User: At the middle of this site, an exposed methionine projects from a helix lined with glutamates. The target is an HTH-type FeoC domain-containing transcriptional regulator from Sutterella sp. AM11-39, and the binder is a nanobody.

Target: MSLLMDIQDYLRRYGTATQPELAQQFRTTFEMVEMVAETLRTKGKVRFTKVLPACASGACSGSCAQTPKHDEGKRVPVRVYEWIGTKP

Starting nanobody: QVQLQESGGGLVQAGGSLRLSCAASGRTSGILAMGWFRQAPGKEREFVAAIIRSNGSTNYADSVKGRFTISRDNAKNTVYLQMNSLKPEDTAVYYCAALYRISSGSRAFYWGQGTQVTVSS

Predicted structure:
Amino acid sequence: MSLLMDIQDYLRRYGTATQPELAQQFRTTFEMVEMVAETLRTKGKVRFTKVLPACASGACSGSCAQTPKHDEGKRVPVRVYEWIGTKP
Amino acid sequence: QVQLQESGGGLVQAGGSLRLSCAASGRTSGILAMGWFRQAPGKEREFVAAIIRSNGSTNYADSVKGRFTISRDNAKNTVYLQMNSLKPEDTAVYYCAALYRISSGSRAFYWGQGTQVTVSS
């Protein structure tokens, strides 16, 4: 099963997924997800938006503010891929 | 900025082999990944293979797994696509692609002009 088909099937089934979610789900990198998903985007099956991770002040202040990932990753926008092709 | 130049396309008989090259020039330090896409007549451009600069990991479309191999030559800023056991359905224009880092974490694709591969039966 190719990564392309895996990403396509996942997005068609679940509607949306973040880029980190796809990378983790399929044990690959953000860059590989972008390379492979480009085929789906140009075919009009998928689009993406960039969003900053939501950070509720109470719930997130402890984890967002304190984690090494917060300091290292900053508030890097996350791609959210959305299925816009035919519904399952 | 980066420029990509493909070479190595041509006419080959089914079962044959061909090696494509893509040389990157310009500000190549921003390249995060390189790969190949192809477009057959009347079809949309499709992913073929990619290699990640940081860790060398590769990925292939199902239709070419086991027959095509992507590799790189860091000294020449060049990636290659070794195509073995070619079939008529591999006939297409093959495009080199680079995923390039832009300021503030954004990324963009750069594309070569394409090289024709024709596999005759």
């Amino acid at each position: 099963m190719s990564l392309l088909m895996d990403i396509q099937d996942y997005l068609r089934r679940y509607g949306t997924a973040t880029q980190p979610e796809l990378a983790q789900q399929f044990r690959t990198t953000f860059e590989m997800v972008e390379m492979v998903a480009e085929t789906l985007r140009t075919k009009g099956k998928v689009r993406f938006t960039k969003v900053l991770p939501a950070c509720a002040s109470g719930a997130c202040s402890g984890s967002c503010a304190q984690t090494p990932k917060h300091d290292e990753g900053k508030r890097v926008p996350v791609r959210v891929y959305e299925w816009i092709g035919t519904k399952p | 900025q980066v420029q990509l130049q493909e070479s190595g396309g041509g006419l080959v008989q089914a079962g044959g082999s061909l090696r494509l090259s893509c040389a990157a020039s310009g500000r190549t330090s921003g390249i995060l990944a390189m790969g190949w896409f192809r477009q057959a007549p009347g079809k949309e451009r499709e992913f073929v293979a990619a290699i990640i600069r940081s860790n060398g990991s590769t990925n292939y479309a199902d239709s070419v797994k086991g027959r095509f191999t992507i590799s790189r030559d860091n000294a020449k800023n060049t990636v290659y696509l070794q195509m073995n056991s070619l079939k008529p359905e591999d006939t297409a224009v093959y495009y080199c692609a680079a995923l390039y880092r832009i300021s503030s974490g954004s990324r963009a694709f750069y594309w070569g002009q394409g090289t024709q591969v024709t596999v005759s039966s």

How do they meet?

Model: That methionine is the target's Met35, flanked by Glu31, Glu34 and Glu38. With each chain numbered sequentially, the binder covers it with Ala33, Phe37, Phe47, Ala50 and Phe109, while CDR3 reaches toward the target's Lys50. Every structure and every effect on binding here comes from computation, with no experiment behind it. Each step swaps binder residues in the reference, the best design so far.

User: What does I52V do in CDR2?

Model: It is predicted to be harmless, and the reference stays. Valine rests against the target's Glu31 and Met32 just as isoleucine does, so the extra methyl group seems to add little.

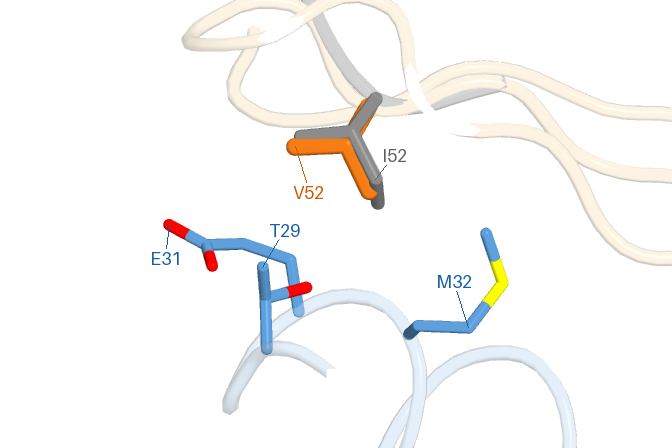
I52V near the target's Thr29, Glu31 and Met32, with the old side chain gray, the new one orange and target residues blue. Here and below, any dashes link polar atoms that lie close in one sampled model; a bond that most other predictions lack is treated as absent in the text.

User: What about G35L+L99G?

Model: The variant ranks far lower, with no reliable pose. In the reference, the binder's Gly35 in CDR1 grazes the target's Met35, and Leu99 in CDR3 lies against Glu31 and Glu34. Leucine could crowd the methionine while glycine strips away packing, but either swap might be responsible.

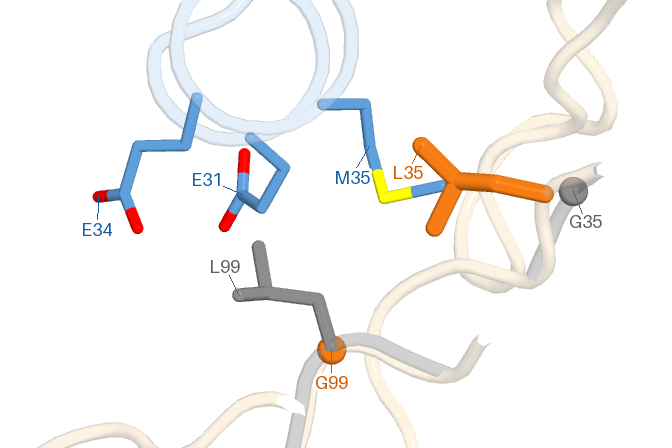
G35L+L99G laid onto the reference pose, beside the target's Glu31, Glu34 and Met35.

User: And N59L+F109K?

Model: This pair is predicted to be very damaging, and the binder cannot be placed with confidence. Its Asn59 in CDR2 normally contacts the target's Leu3 and Met32, and Phe109 in CDR3 covers Met35 and Glu38. Lysine may be a poor cover for a methionine, though its effect is not separated from the leucine's.

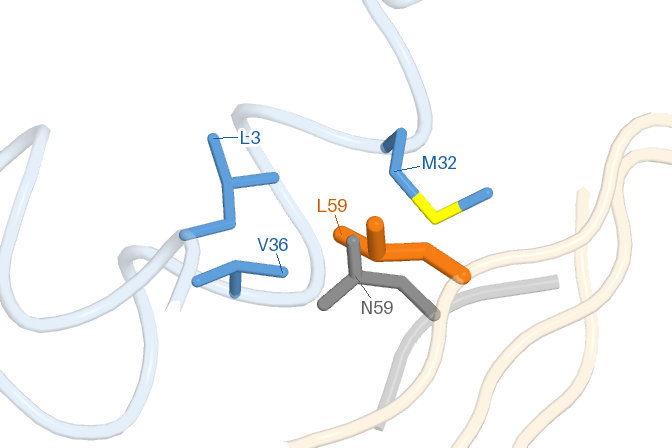
N59L with the target's Leu3, Met32 and Val36.

User: How does G35P+L99P fare?

Model: It is predicted to bind much worse, again without a trustworthy pose. Proline restricts the backbone and cannot donate a backbone hydrogen bond, so it could distort the binder at either position facing the target's helix.

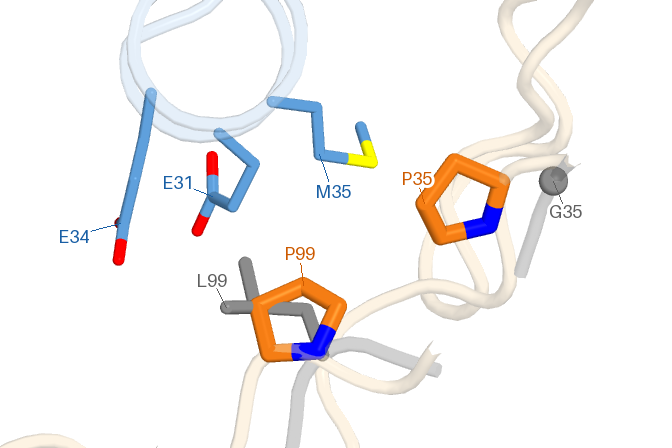
G35P+L99P with the target's Glu31, Glu34 and Met35.

User: What happens with N55F+S106D?

Model: The ranking hardly moves, so neither swap is kept. In CDR2, Phe55 loses the asparagine's faint contact with the target's Thr29. In CDR3, Asp106 turns serine's hydrogen bond to the target's Lys50 into a salt bridge. The swaps could both be neutral, or could cancel.

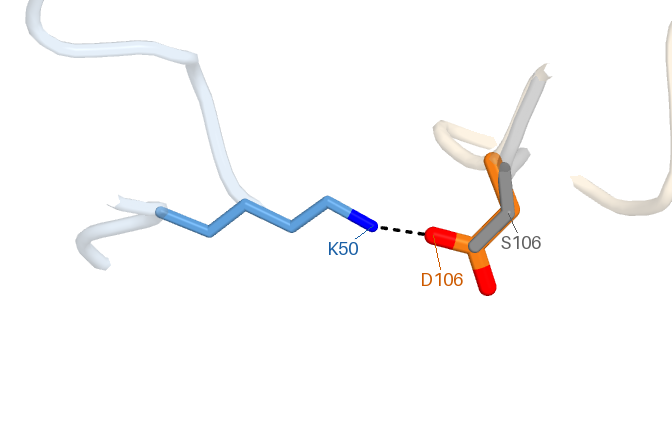
S106D with the target's Lys50.

User: And G35P alone?

Model: The modelled interface deteriorates sharply, leaving no dependable pose. This swap is therefore enough for a failure like that of the double proline variant. Glycine may be needed to leave room for the target's Met35, or to preserve the binder's local fold.

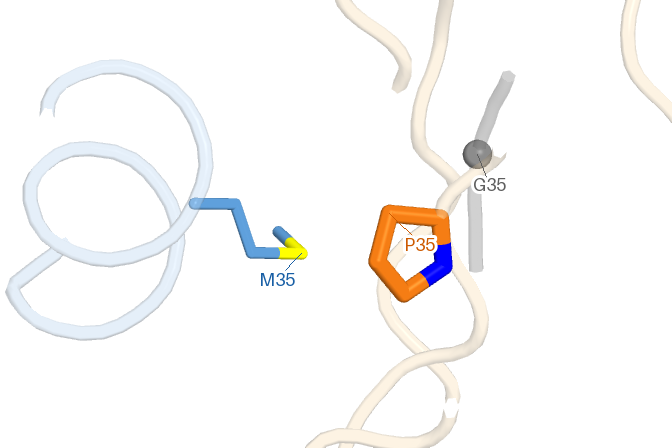
G35P with the target's Met35.

User: What does S106E do?

Model: It ranks higher and becomes the reference. Where serine offers a hydrogen bond, glutamate both lies along the target's Lys50 and forms a salt bridge with it. The binder's Arg107 also gains a hydrogen bond to Gln19. Aspartate makes the bridge too, so glutamate's longer reach may matter, although N55F clouds that comparison.

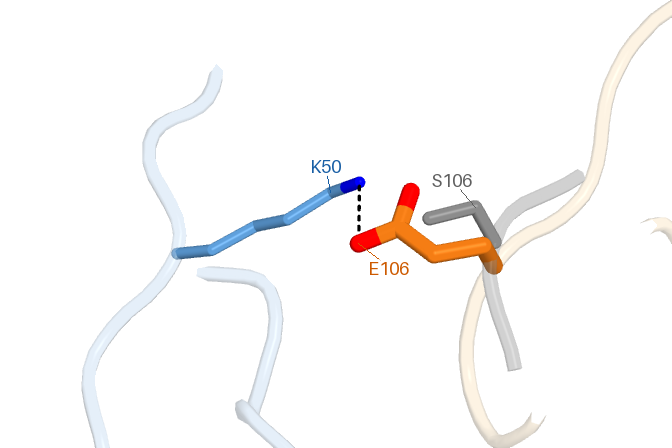
S106E with the target's Lys50.

User: How about G35E+E106K?

Model: The pair is predicted to be severely harmful, and no credible pose emerges. Relative to the reference, it puts an acid beside the target's nonpolar Met35 and a positive charge in place of Lys50's partner. Either could be costly.

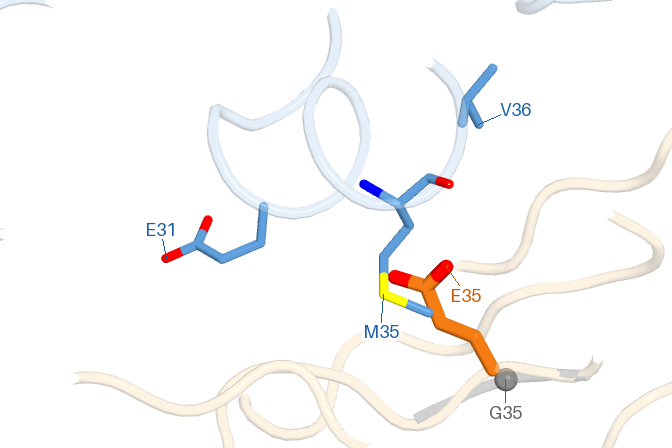
G35E laid onto the reference pose, near the target's Glu31, Met35 and Val36.

User: And E106S+F109L?

Model: This ranks lower. Ser106 has no lasting contact with the target, so the Lys50 bridge is gone, and Leu109 keeps Glu38 but loses Met35. The binder's Arg107 no longer sits close to the target's like-charged Arg79, but that evidently does not compensate. Since the pair undoes a favorable swap, leucine's own cost is unclear.

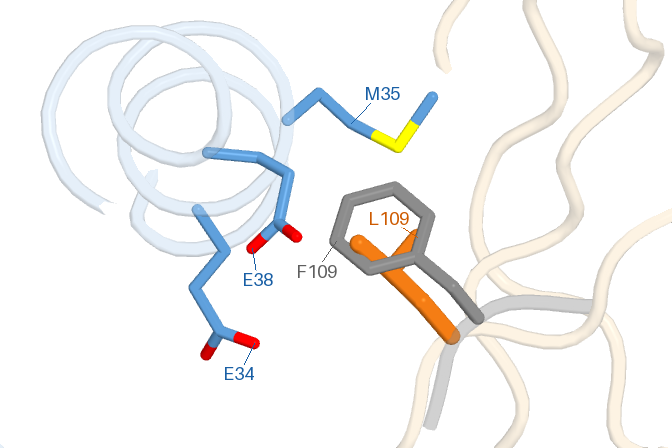
F109L with the target's Glu34, Met35 and Glu38.

User: What does I52V do alongside Glu106?

Model: It is predicted to be tolerated, without a gain, so isoleucine stays. Contacts with the target's Glu31 and Met32 persist, while the binder's framework Trp111 loses its contact with Glu38 at no apparent cost.

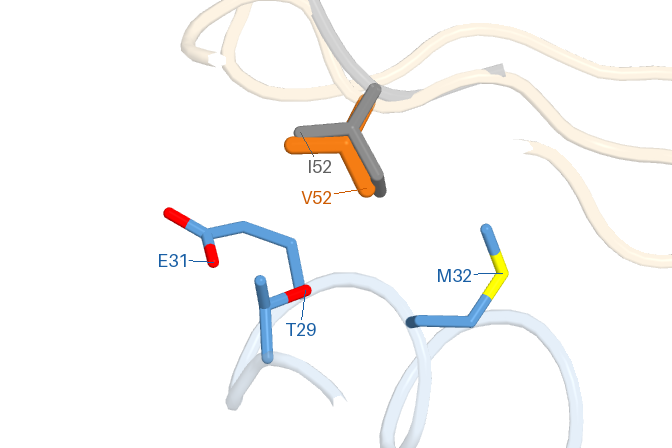
I52V with the target's Thr29, Glu31 and Met32.

User: What about G105D+R107H in CDR3?

Model: The modelled interface improves, and this is the new reference. Gly105 only brushes the target's Val76, whereas Asp105 rests on Pro77 and makes a backbone hydrogen bond with Lys50. His107 still lies against Glu34, with a hydrogen bond replacing the salt bridge. It gives up the Gln19 bond but avoids the like-charge approach to Arg79. The binder's Trp111 again leaves Glu38. Neither swap can be credited separately.

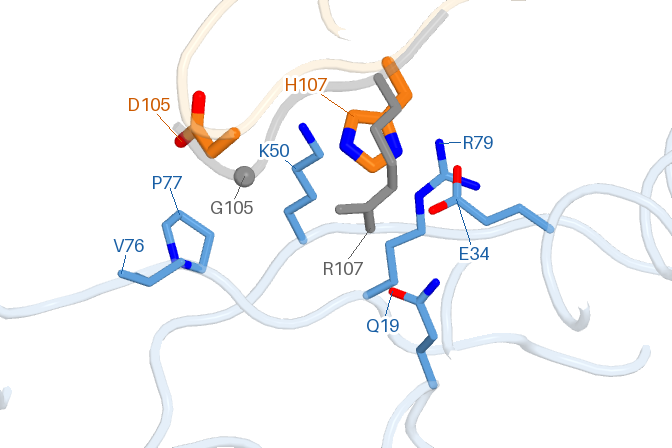
G105D+R107H with the target's Gln19, Glu34, Lys50, Val76, Pro77 and Arg79.

User: How does L32D+I51L turn out?

Model: It ranks far lower. In CDR1, the binder's Leu32 sits against the target's Glu31, and aspartate brings a like charge there instead. Position 51 in CDR2 has no stable target contact before or after, so any effect would be indirect. The binder's Leu99 gains contact with Met35, but Asp62 loses a hydrogen bond to the target's Ser2, and Asp105 loses its bond to Lys50. Repulsion is a plausible cause, but I51L may contribute.

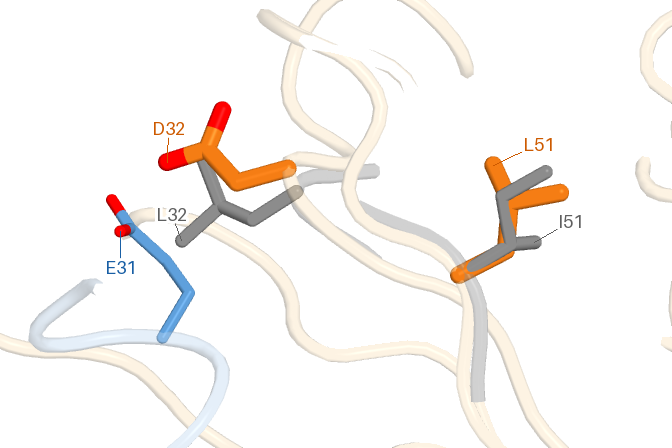
L32D+I51L with the target's Glu31.

User: And M34I+A50G?

Model: Binding is predicted to be much worse. The binder's position 34 in CDR1 only skims the target's Met35 with either side chain. Its Ala50 in CDR2 fits against Met32 and Met35, whereas glycine scarcely reaches Met32. Removing that methyl group may leave a gap, though M34I could also disturb the binder's core.

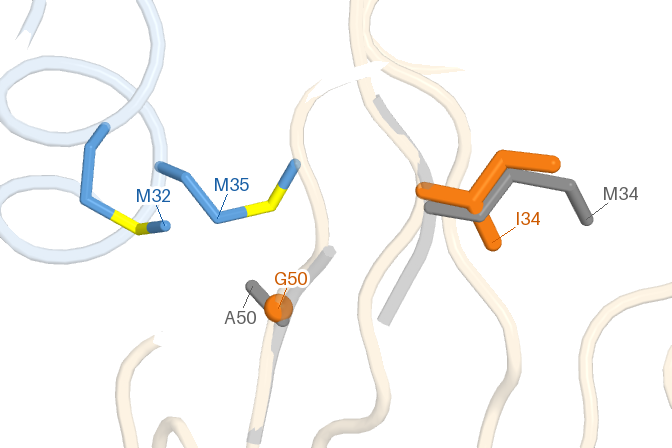
M34I+A50G with the target's Met32 and Met35.

User: What about A50V+F109V?

Model: The modelled interface deteriorates badly, and the pose becomes uncertain. Both binder positions border the target's Met35 in the reference. Valine may be too bulky in place of alanine, too short in place of phenylalanine, or both.

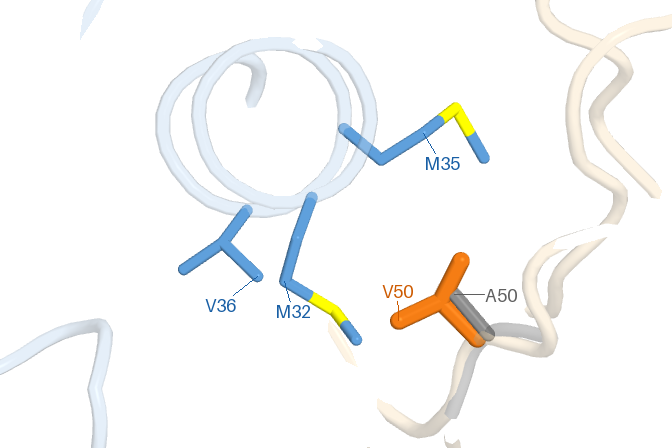
A50V with the target's Met32, Met35 and Val36.

User: And I52V with Asp105 and His107 present?

Model: The ranking is essentially unchanged, and so is the reference. Valine again keeps the contacts with the target's Glu31 and Met32, suggesting that either branched side chain serves.

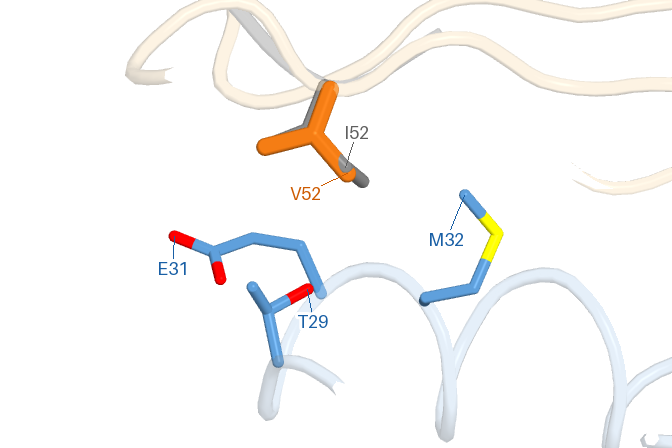
I52V beside the target's Thr29, Glu31 and Met32.

User: What does L32D+H107R do?

Model: It is predicted to be advantageous and becomes the reference. The binder's Asp32 again replaces leucine's packing with a like charge near the target's Glu31. However, where histidine hydrogen-bonds to Glu34, Arg107 now forms salt bridges with both Glu31 and Glu34. Elsewhere, the binder's Asp105 gains a salt bridge to Lys50, Leu99 reaches Met35, and Trp111 returns to Glu38.

Arginine may offset the repulsion, which would fit the poor result of L32D beside histidine. That variant also carries I51L, though, and Asp32's own contribution remains unknown.

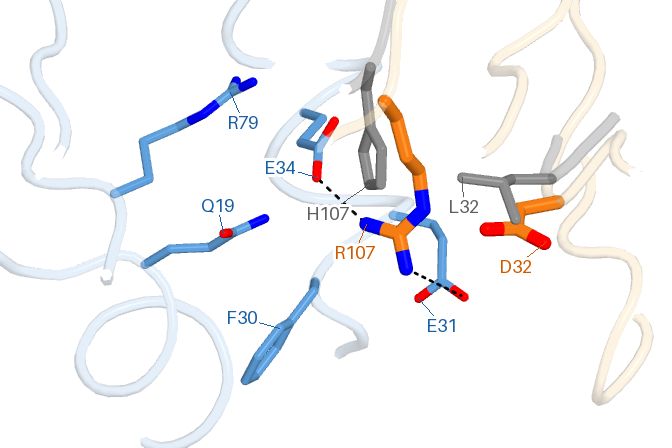
L32D+H107R with the target's Gln19, Phe30, Glu31, Glu34 and Arg79.

User: How about N55E+N59S?

Model: The variant ranks much lower, and the binder shifts on the target. Glu55 loses the slight contact with the target's Thr29. Ser59 leaves Leu3 and Met32 and only grazes Glu38, while the bridge from the binder's Asp105 to Lys50 disappears. Asn59 may help seat the binder, but another acid near an acidic surface could also hurt.

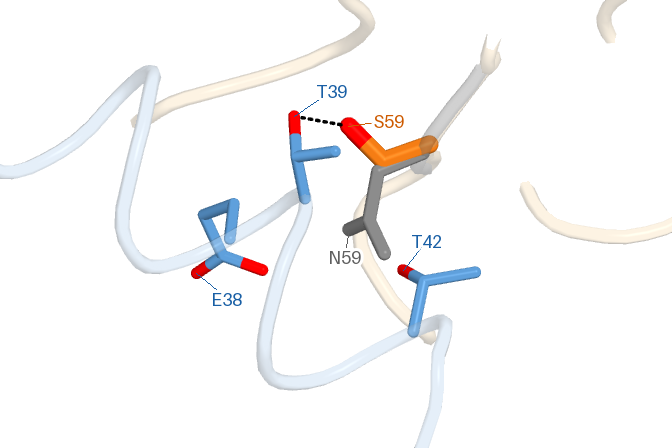
N59S with the target's Glu38, Thr39 and Thr42, the old binder laid onto the new pose.

User: And S54R in CDR2?

Model: It is predicted to be neutral and is not kept. Serine makes no consistent target contact, while arginine forms a salt bridge with Glu31. The new contact brings no clear gain, perhaps because the binder's Arg107 already pairs with that glutamate.

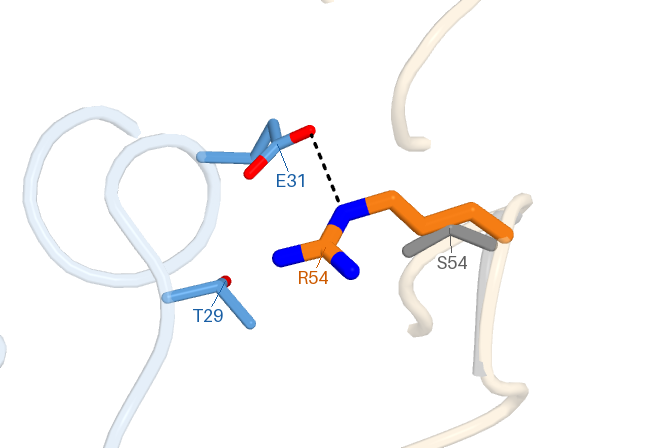
S54R with the target's Thr29 and Glu31.

User: What does L99V do?

Model: This swap is predicted to be highly damaging. Leucine spans the target's Glu31, Glu34 and Met35, but the shorter valine keeps only Met35. The binder's Asp32 picks up packing against Glu31 and Phe109 against Glu34, yet Asp105 loses its salt bridge to Lys50. Leucine's length seems to support both the helix contact and the placement of CDR3.

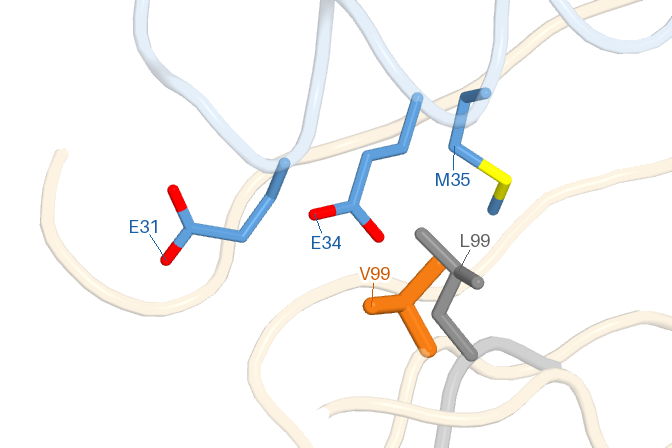
L99V with the target's Glu31, Glu34 and Met35.

User: Which design comes out best, and what does this target want?

Model: The best carries L32D+G105D+S106E, with Arg107 restored. It ranks far higher than the start, and its interface is predicted with confidence.

Final nanobody: QVQLQESGGGLVQAGGSLRLSCAASGRTSGIDAMGWFRQAPGKEREFVAAIIRSNGSTNYADSVKGRFTISRDNAKNTVYLQMNSLKPEDTAVYYCAALYRISSDERAFYWGQGTQVTVSS

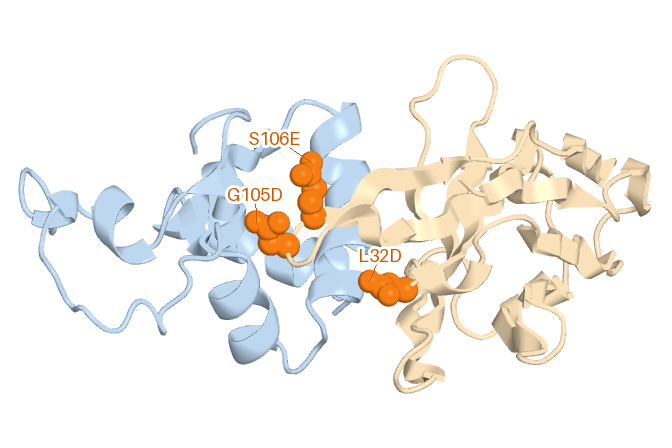
The whole final complex, with the target pale blue, the binder pale orange and side chains that differ from the start as orange spheres.

The predictions favor a close, nonpolar fit around the target's Met35 and Met32. That means small binder residues at Gly35 and Ala50, an aromatic at Phe109, leucine's reach at 99, and isoleucine or valine at 52. Asn59 also appears worth keeping, though the evidence at 50, 59 and 109 comes only from paired swaps. The framework's Phe37 and Phe47 complete the cover but are never varied.

Around this center, they favor complementary charges in CDR3: Arg107 toward the target's Glu31 and Glu34, and acids near Lys50. Glu106 is predicted to help when introduced, but in the final model Asp105 holds the bridge to that lysine.

The predictions argue against proline, and probably any bulky or charged residue, at the binder's position 35, and against shortening Leu99. An acid at its position 32 calls for caution without Arg107 nearby, and an added salt bridge at the edge should not be assumed to help.